# Mutating a minibinder against a DUF7710 domain-containing protein

Target, a DUF7710 domain-containing protein from Actinomycetes: MRDNAVVAEAARVTDDQQPPNVWIFHGDGAPFASGVFSNRQDAMAWIARHRLTGVVTEYPVGDGCYDIAVRDGHFRPSRPHHGTPHHVALFSPSNMSHCHVRDGREGHHYGDGDQPPP

Starting binder: SRDPILGLFVQDLQEQGFSLFLVHEAQDLVRRSPAYRKLRAELAAEYPELARGEYAELTPEQVAAINARAQPIFDEAAAEVDRRHPGERQPLAQ

A model of the two together, with the target as the first chain:
């Protein structure tokens, strides 16, 4: 059941909403992601709580890594296999903003202009 | 920072079996490299399109020439990561 307050709040947010990003954690040596977070602070708090080692990567929602990288100038196709279904499906998120963490502690920030933490 | 030259390196390494973690280390080595910073400054002076962030306006021949100039820097960074982490590459599509 939806009430008017919830509907009104969603309507007011639509004009001011930024495209959502998520923060996805890949543990060191893991074959798949083990956490998805709607904000960076929640990801870092979870990583700190469990003293995790791995990488957290910022993914825009609504488009794939290949298309985002090309659109945003992080990658220009220049080889015959670039842009094929296989290449797009396996496109690395490494061109995205990311941060290494070790034993729950934030390390260096890489990519899209992020500054190191103080 | 938008760097499609570095972006090519990152994807080439992943295709060569570098894990996400090793690719990020190699990327950082290149990004902080004095040789790479110098090359980027030279390219910005030589290619007004690149200085304005308009990499898509370069011809394929210009892109190939630019990438060839960067390749020795990339090779050294990849070799350094291999030296630091022997045997840690993971085959992806072999």
């Amino acid at each position: 059941m939806r009430d008017n307050a919830v509907v009104a709040e969603a309507a007011r947010v639509t004009d001011d909403q930024q495209p959502p990003n998520v923060w996805i954690f890949h543990g060191d040596g893991a074959p798949f992601a083990s956490g998805v977070f709607s904000n960076r602070q929640d990801a870092m708090a979870w990583i700190a709580r469990h003293r995790l080692t791995g990488v957290v990567t910022e993914y825009p929602v609504g488009d794939g890594c290949y298309d985002i990288a090309v659109r945003d100038g992080h990658f220009r196709p220049s080889r015959p296999h670039h842009g094929t279904p296989h290449h797009v499906a396996l496109f690395s998120p490494s061109n995205m903003s990311h941060c290494h963490v070790r034993d729950g502690r934030e390390g260096h920030h890489y990519g899209d202009g992020d500054q190191p933490p103080p | 920072s938008r760097d499609p030259i570095l972006g090519l390196f990152v994807q080439d390494l992943q295709e060569q079996g570098f894990s996400l973690f090793l690719v990020h280390e190699a990327q950082d080595l290149v990004r902080r490299s004095p040789a790479y910073r110098k090359l980027r400054a030279e390219l910005a002076a030589e290619y007004p399109e690149l200085a304005r962030g308009e990499y898509a306006e370069l011809t394929p021949e210009q892109v190939a020439a630019i990438n060839a100039r960067a390749q020795p820097i990339f090779d050294e960074a990849a070799a350094e990561v291999d030296r630091r982490h022997p045997g840690e590459r993971q085959p992806l599509a072999q």

All structures and binding effects described here are computed predictions, not measurements.

## Binder helices 1 and 2

Is the binder change D3R + L20P + H24Q favourable or unfavourable for binding?

Result: Strongly unfavourable, by prediction. In the template (the best design so far), L20 rests against target H26, V55, P93 and S94, while H24 hydrogen-bonds to target H98 and H100. Proline may distort helix 2, though the combined mutations share the blame.

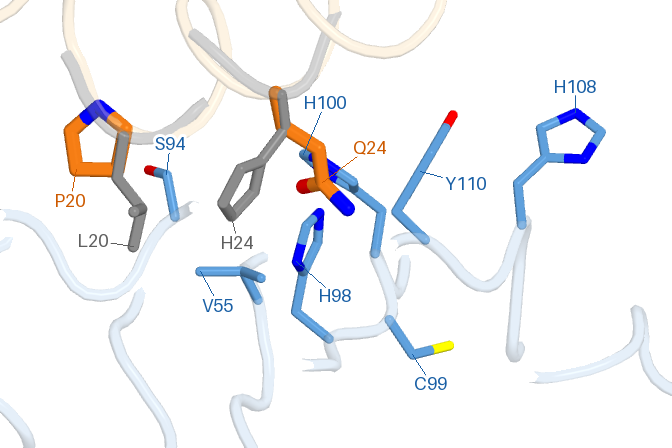
H24Q + L20P overlaid on the template's pose near target V55, S94, H98 and H100, with old side chains gray, new ones orange and target residues blue. Dashes in these pictures mark polar contacts in a single prediction; the description keeps to bonds found in a majority of the models.

Relative to the template, would Q14L + E15M + H24L raise or lower binding?

Result: Lower it, the prediction says. Binder Q14 hydrogen-bonds to the target's L90 backbone, E15 to target H81, and H24 to target H98 and H100. The design has no reliable pose, but its nonpolar replacements presumably forfeit those bonds.

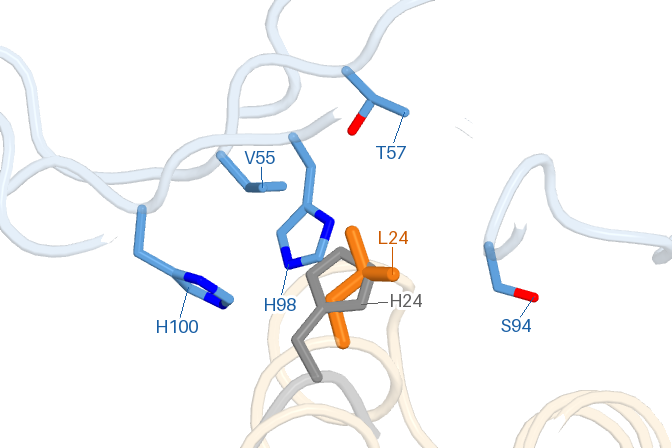
H24L beside target H98 and H100.

Could you say whether G7R + D12Y + Q14T is a favourable change?

Result: No, it is predicted to be very unfavourable. Tyrosine cannot reproduce binder D12's salt bridge with target R79, and arginine may crowd the spot where binder G7 grazes target H74, F75 and N95. Neither effect is separable from Q14T.

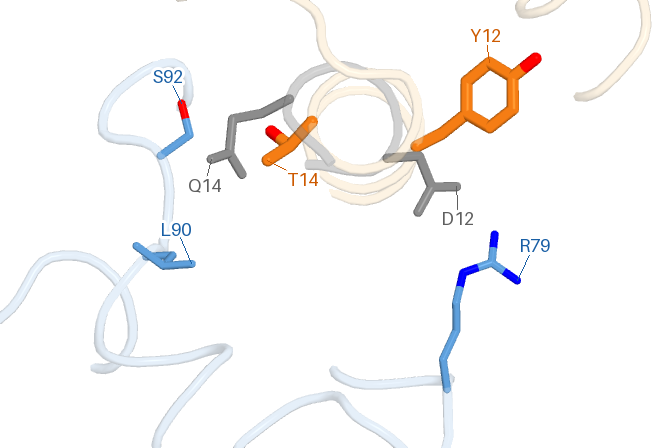
Q14T + D12Y overlaid on the template's pose, with target R79, L90 and S92.

What would you expect Q11I + L20F + R31Y to do to binding strength?

Result: Probably weaken it, as modelled. Binder Q11 lies against target F75 and F91 and hydrogen-bonds to the S92 backbone, which an isoleucine side chain cannot do. Phenylalanine may also be too bulky for binder position 20. Binder R31 has no stable contact to lose.

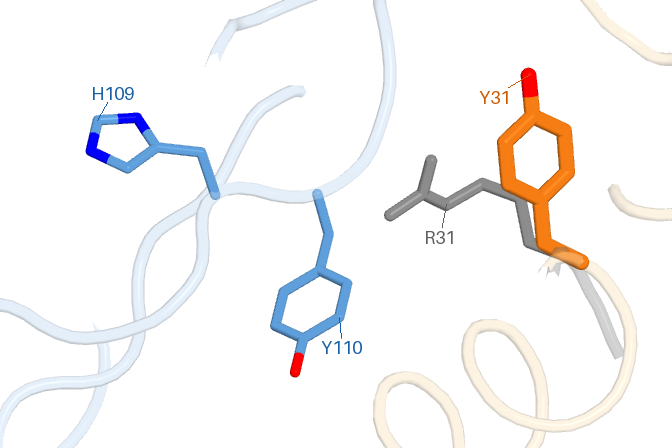
R31Y overlaid on the template's pose, near target H109 and Y110.

Is V10Q + Q11L + V23H favourable or unfavourable?

Result: Unfavourable, by prediction. Binder V10 sits against target S94 and N95, and binder V23 brushes S94. Larger residues may fit poorly there, and leucine lacks Q11's hydrogen-bonding amide, but without a dependable pose the cause stays open.

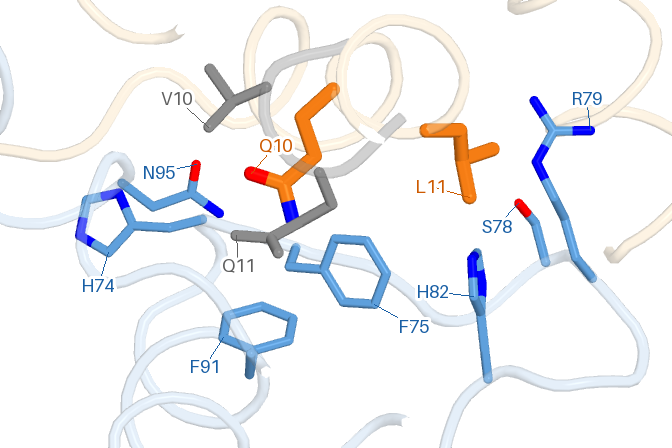
Q11L + V10Q overlaid on the template's pose, with target F75, F91 and N95.

## The target's loops

Would R2Y be expected to raise or lower binding relative to the template?

Result: It is expected to lower it. Binder R2, in the N-terminal loop, lies along target D72, G73 and H74 and hydrogen-bonds to the D72 backbone. Arginine's reach and positive charge plausibly suit this site better than an aromatic ring.

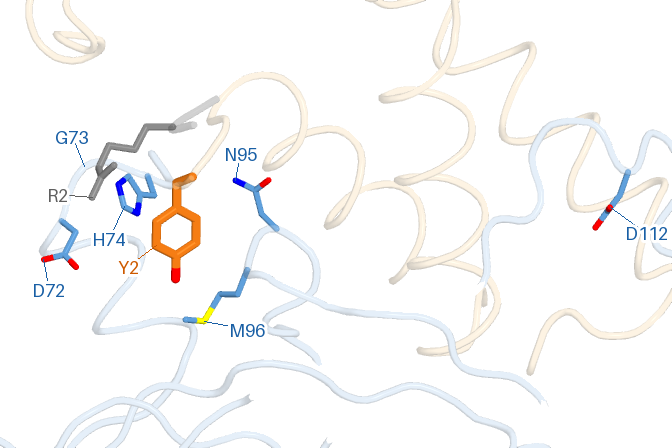
R2Y beside target D72, G73 and H74.

Could you say whether V63L favours binding?

Result: No, it is computed to be unfavourable. Binder V63, in helix 5, leans on target R76. Leucine is also hydrophobic, so the difficulty probably lies in its greater length or different branching.

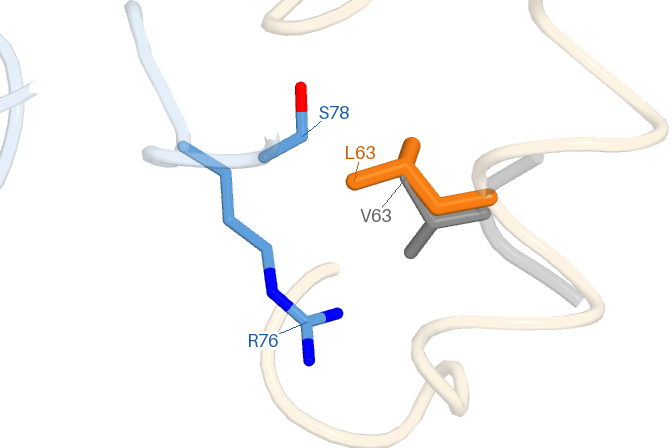
V63L near target R76 and S78.

What, if anything, should L20S do to binding strength?

Result: The prediction is weaker binding. Serine is small and polar, and probably cannot fill leucine's place against target H26, V55, P93 and S94. This lone mutation suggests that binder L20's hydrophobic packing matters in its own right.

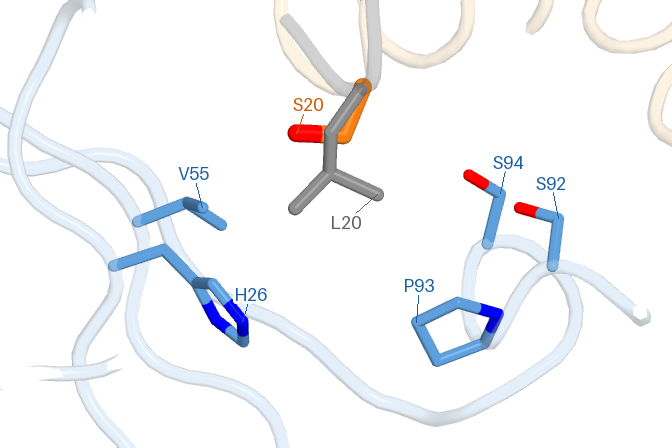
L20S overlaid on the template's pose, with target H26, V55, P93 and S94.

Is P60N favourable or unfavourable for binding?

Result: Favourable, by prediction, and this design becomes the template. In binder helix 5, P60 only skims target R76, whereas N60 hydrogen-bonds to it and rests against target S78. Binder V63 also gains contact with S78, while binder P4 loses target G73. The amide likely helps by giving arginine an acceptor that proline's ring lacks.

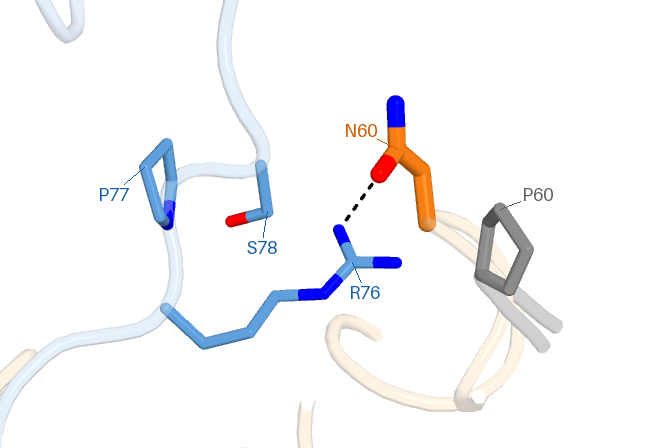
P60N beside target R76, P77 and S78.

Relative to this template, would L8S + Q11V + T59N raise or lower binding?

Result: Lower it sharply, as modelled. Binder L8 contacts target R79, Q11 engages target F75, F91 and S92, and T59 grazes target R76. Shortening the helix 1 side chains may strip away packing and the S92 backbone bond, though no mutation is isolated.

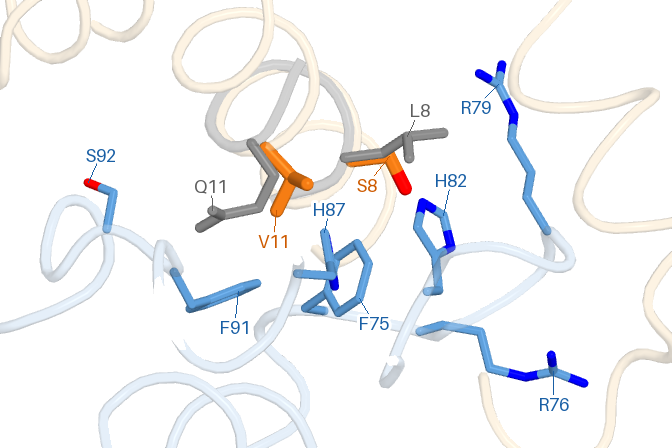
Q11V + L8S near target F75, R79, F91 and S92.

Could you say whether G7E + Q14K + N60P is a favourable change?

Result: No, predicted binding is far worse. Restoring proline removes the amide that bonds to target R76. The new charges may add to the cost, at binder position 7 near target H74 and F75, and at 14 beside target S92.

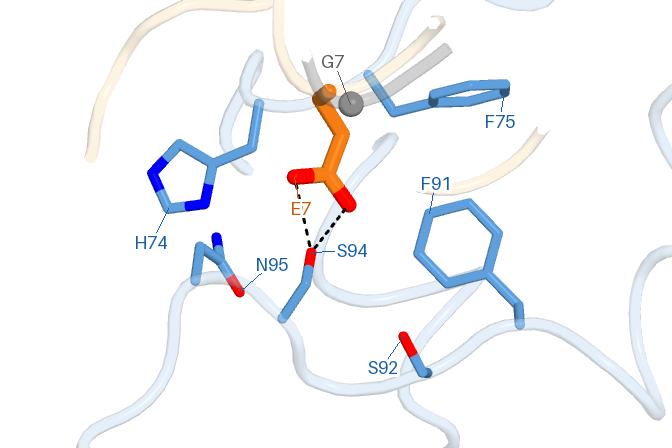
G7E near target H74, F75 and N95.

## Helix 2 and the target's strands

What would you expect from V10S + H24A + R31F?

Result: Much weaker predicted binding. Binder V10 and R31 touch the target only lightly, whereas H24 contacts target S94, H98 and H100 and hydrogen-bonds to H98. Trimming it to alanine is a plausible, though unproven, cause.

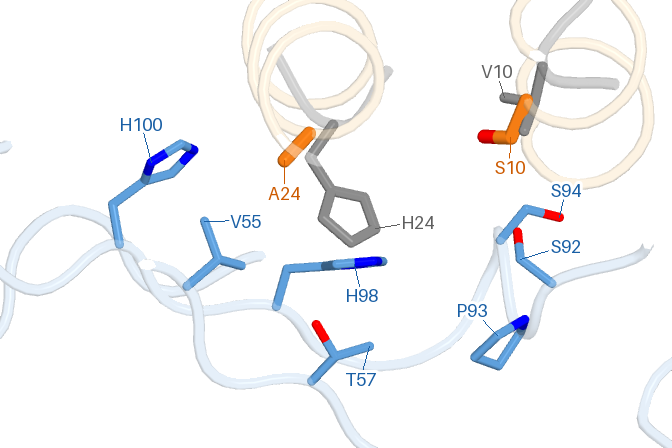
H24A + V10S with target S92, S94, H98 and H100.

Is F21Y + V23I + H24D favourable or unfavourable?

Result: Favourable, by prediction, and all three mutations enter the template. Binder D24 hydrogen-bonds to target H100 as well as H98, and contacts target Y110. Binder Y21 keeps phenylalanine's contact with H100, and I23 remains peripheral. Elsewhere, binder L20 trades target P93 for H98, binder Q27 bonds to target S94, and binder D28 loses Y110. A carboxylate may suit the target's histidines especially well, but D24 cannot take sole credit.

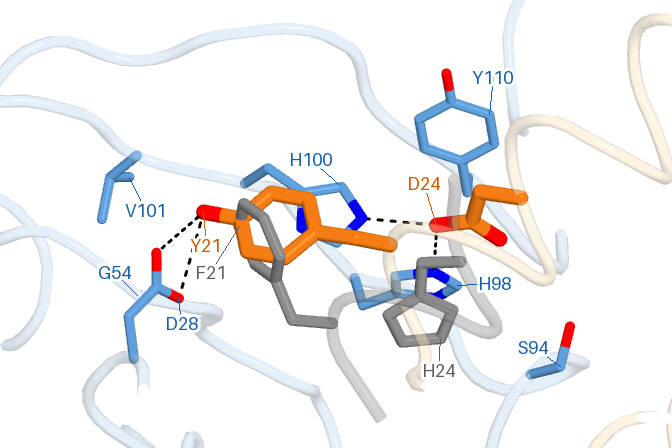
H24D + F21Y beside target H98, H100 and Y110.

## The binder's N-terminus

Relative to the template, would D3H raise or lower binding?

Result: Lower it, according to the prediction. Binder D3 brushes target G73 and H74, and H3 only H74. Its neighbours change more: R2 loses target G73 and its bond to the D72 backbone, and P4 loses target F75, although binder V10 gains target S94. Aspartate may help position this segment.

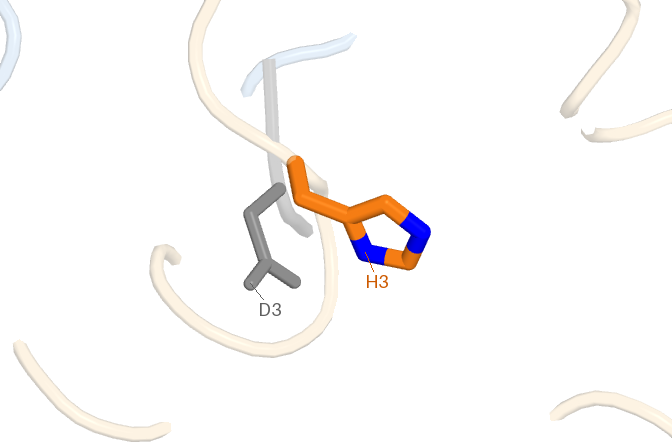
D3H on the binder, with no target residue close enough to draw.

Could you say whether P4Y is favourable?

Result: No, it is modelled as highly unfavourable. Binder P4 meets target F75 at the start of helix 1. No trustworthy pose emerges for tyrosine, which may be too large or lack proline's helpful rigidity.

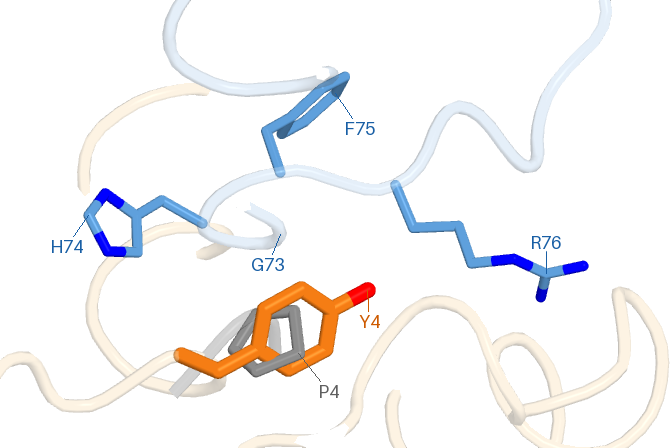
P4Y near target G73, H74, F75 and R76.

## Around target L90, S94 and R76

What would you expect Q14A + Q27N + L58S to do to binding strength?

Result: Probably strengthen it, as computed, and the mutations are kept. Binder A14 gives up glutamine's bond to the target L90 backbone, N27 loses the bond to target S94, and S58 retains a backbone bond to target R76. Binder Q11 swaps packing on target S92 for a further hydrogen bond, while binder L20 and D28 regain target P93 and Y110, respectively. Binder P4 loses target F75, and Y55 its backbone bond to R76. These mixed changes do not clearly explain the gain.

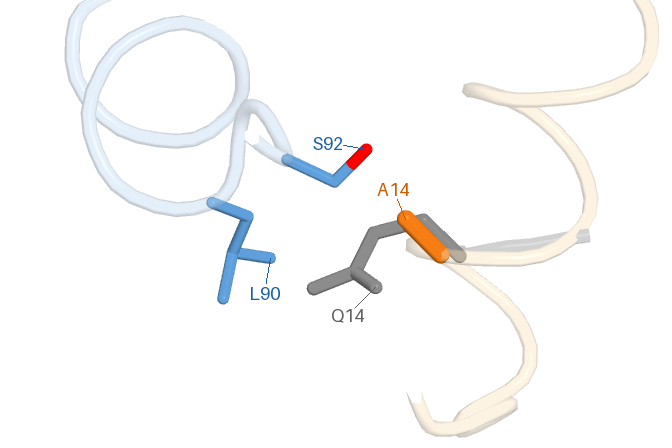
Q14A beside target L90 and S92.

## The whole interface

The best design carries Q14A + F21Y + V23I + H24D + Q27N + L58S + P60N and is predicted to bind far better than the start, with a confidently modelled interface.

Its sequence: SRDPILGLFVQDLAEQGFSLYLIDEANDLVRRSPAYRKLRAELAAEYPELARGEYAESTNEQVAAINARAQPIFDEAAAEVDRRHPGERQPLAQ

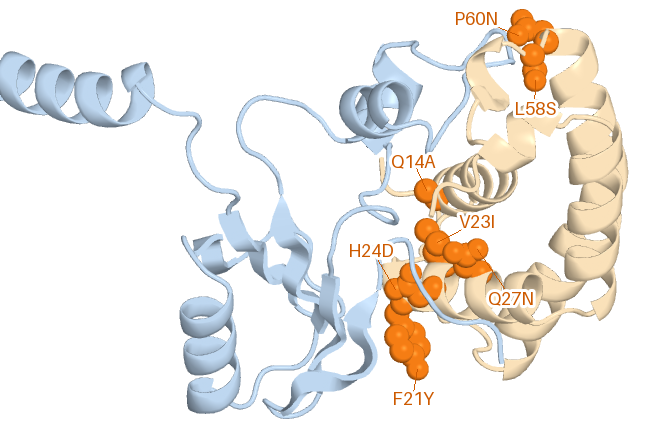
The final complex, with the target pale blue, the binder pale orange and side chains that differ from the start as orange spheres.

Along the target's loops, the predictions favour well-placed polar binder residues: R2 at the D72 backbone, Q11 against F75, F91 and S92, and acidic D12 and E15 facing R79 and H81. Around target R76 and S78, they favour an amide at binder position 60 and a compact valine at 63, supported by Y55 and the backbone of S58.

On helix 2, they favour leucine at 20 for packing and, within a combined change, aspartate at 24 facing target H98 and H100. Binder Y21, D28 and R31 extend this patch to target H100, Y110 and Q115, respectively. Position 14 can do without its hydrogen bond.

Single mutations argue against tyrosine at binder position 2 or 4, histidine at 3, serine at 20 and leucine at 63. Less directly, the combined designs argue against nonpolar replacements for Q11 or at 24, charged residues at 7, and removing the acids at 12 and 15.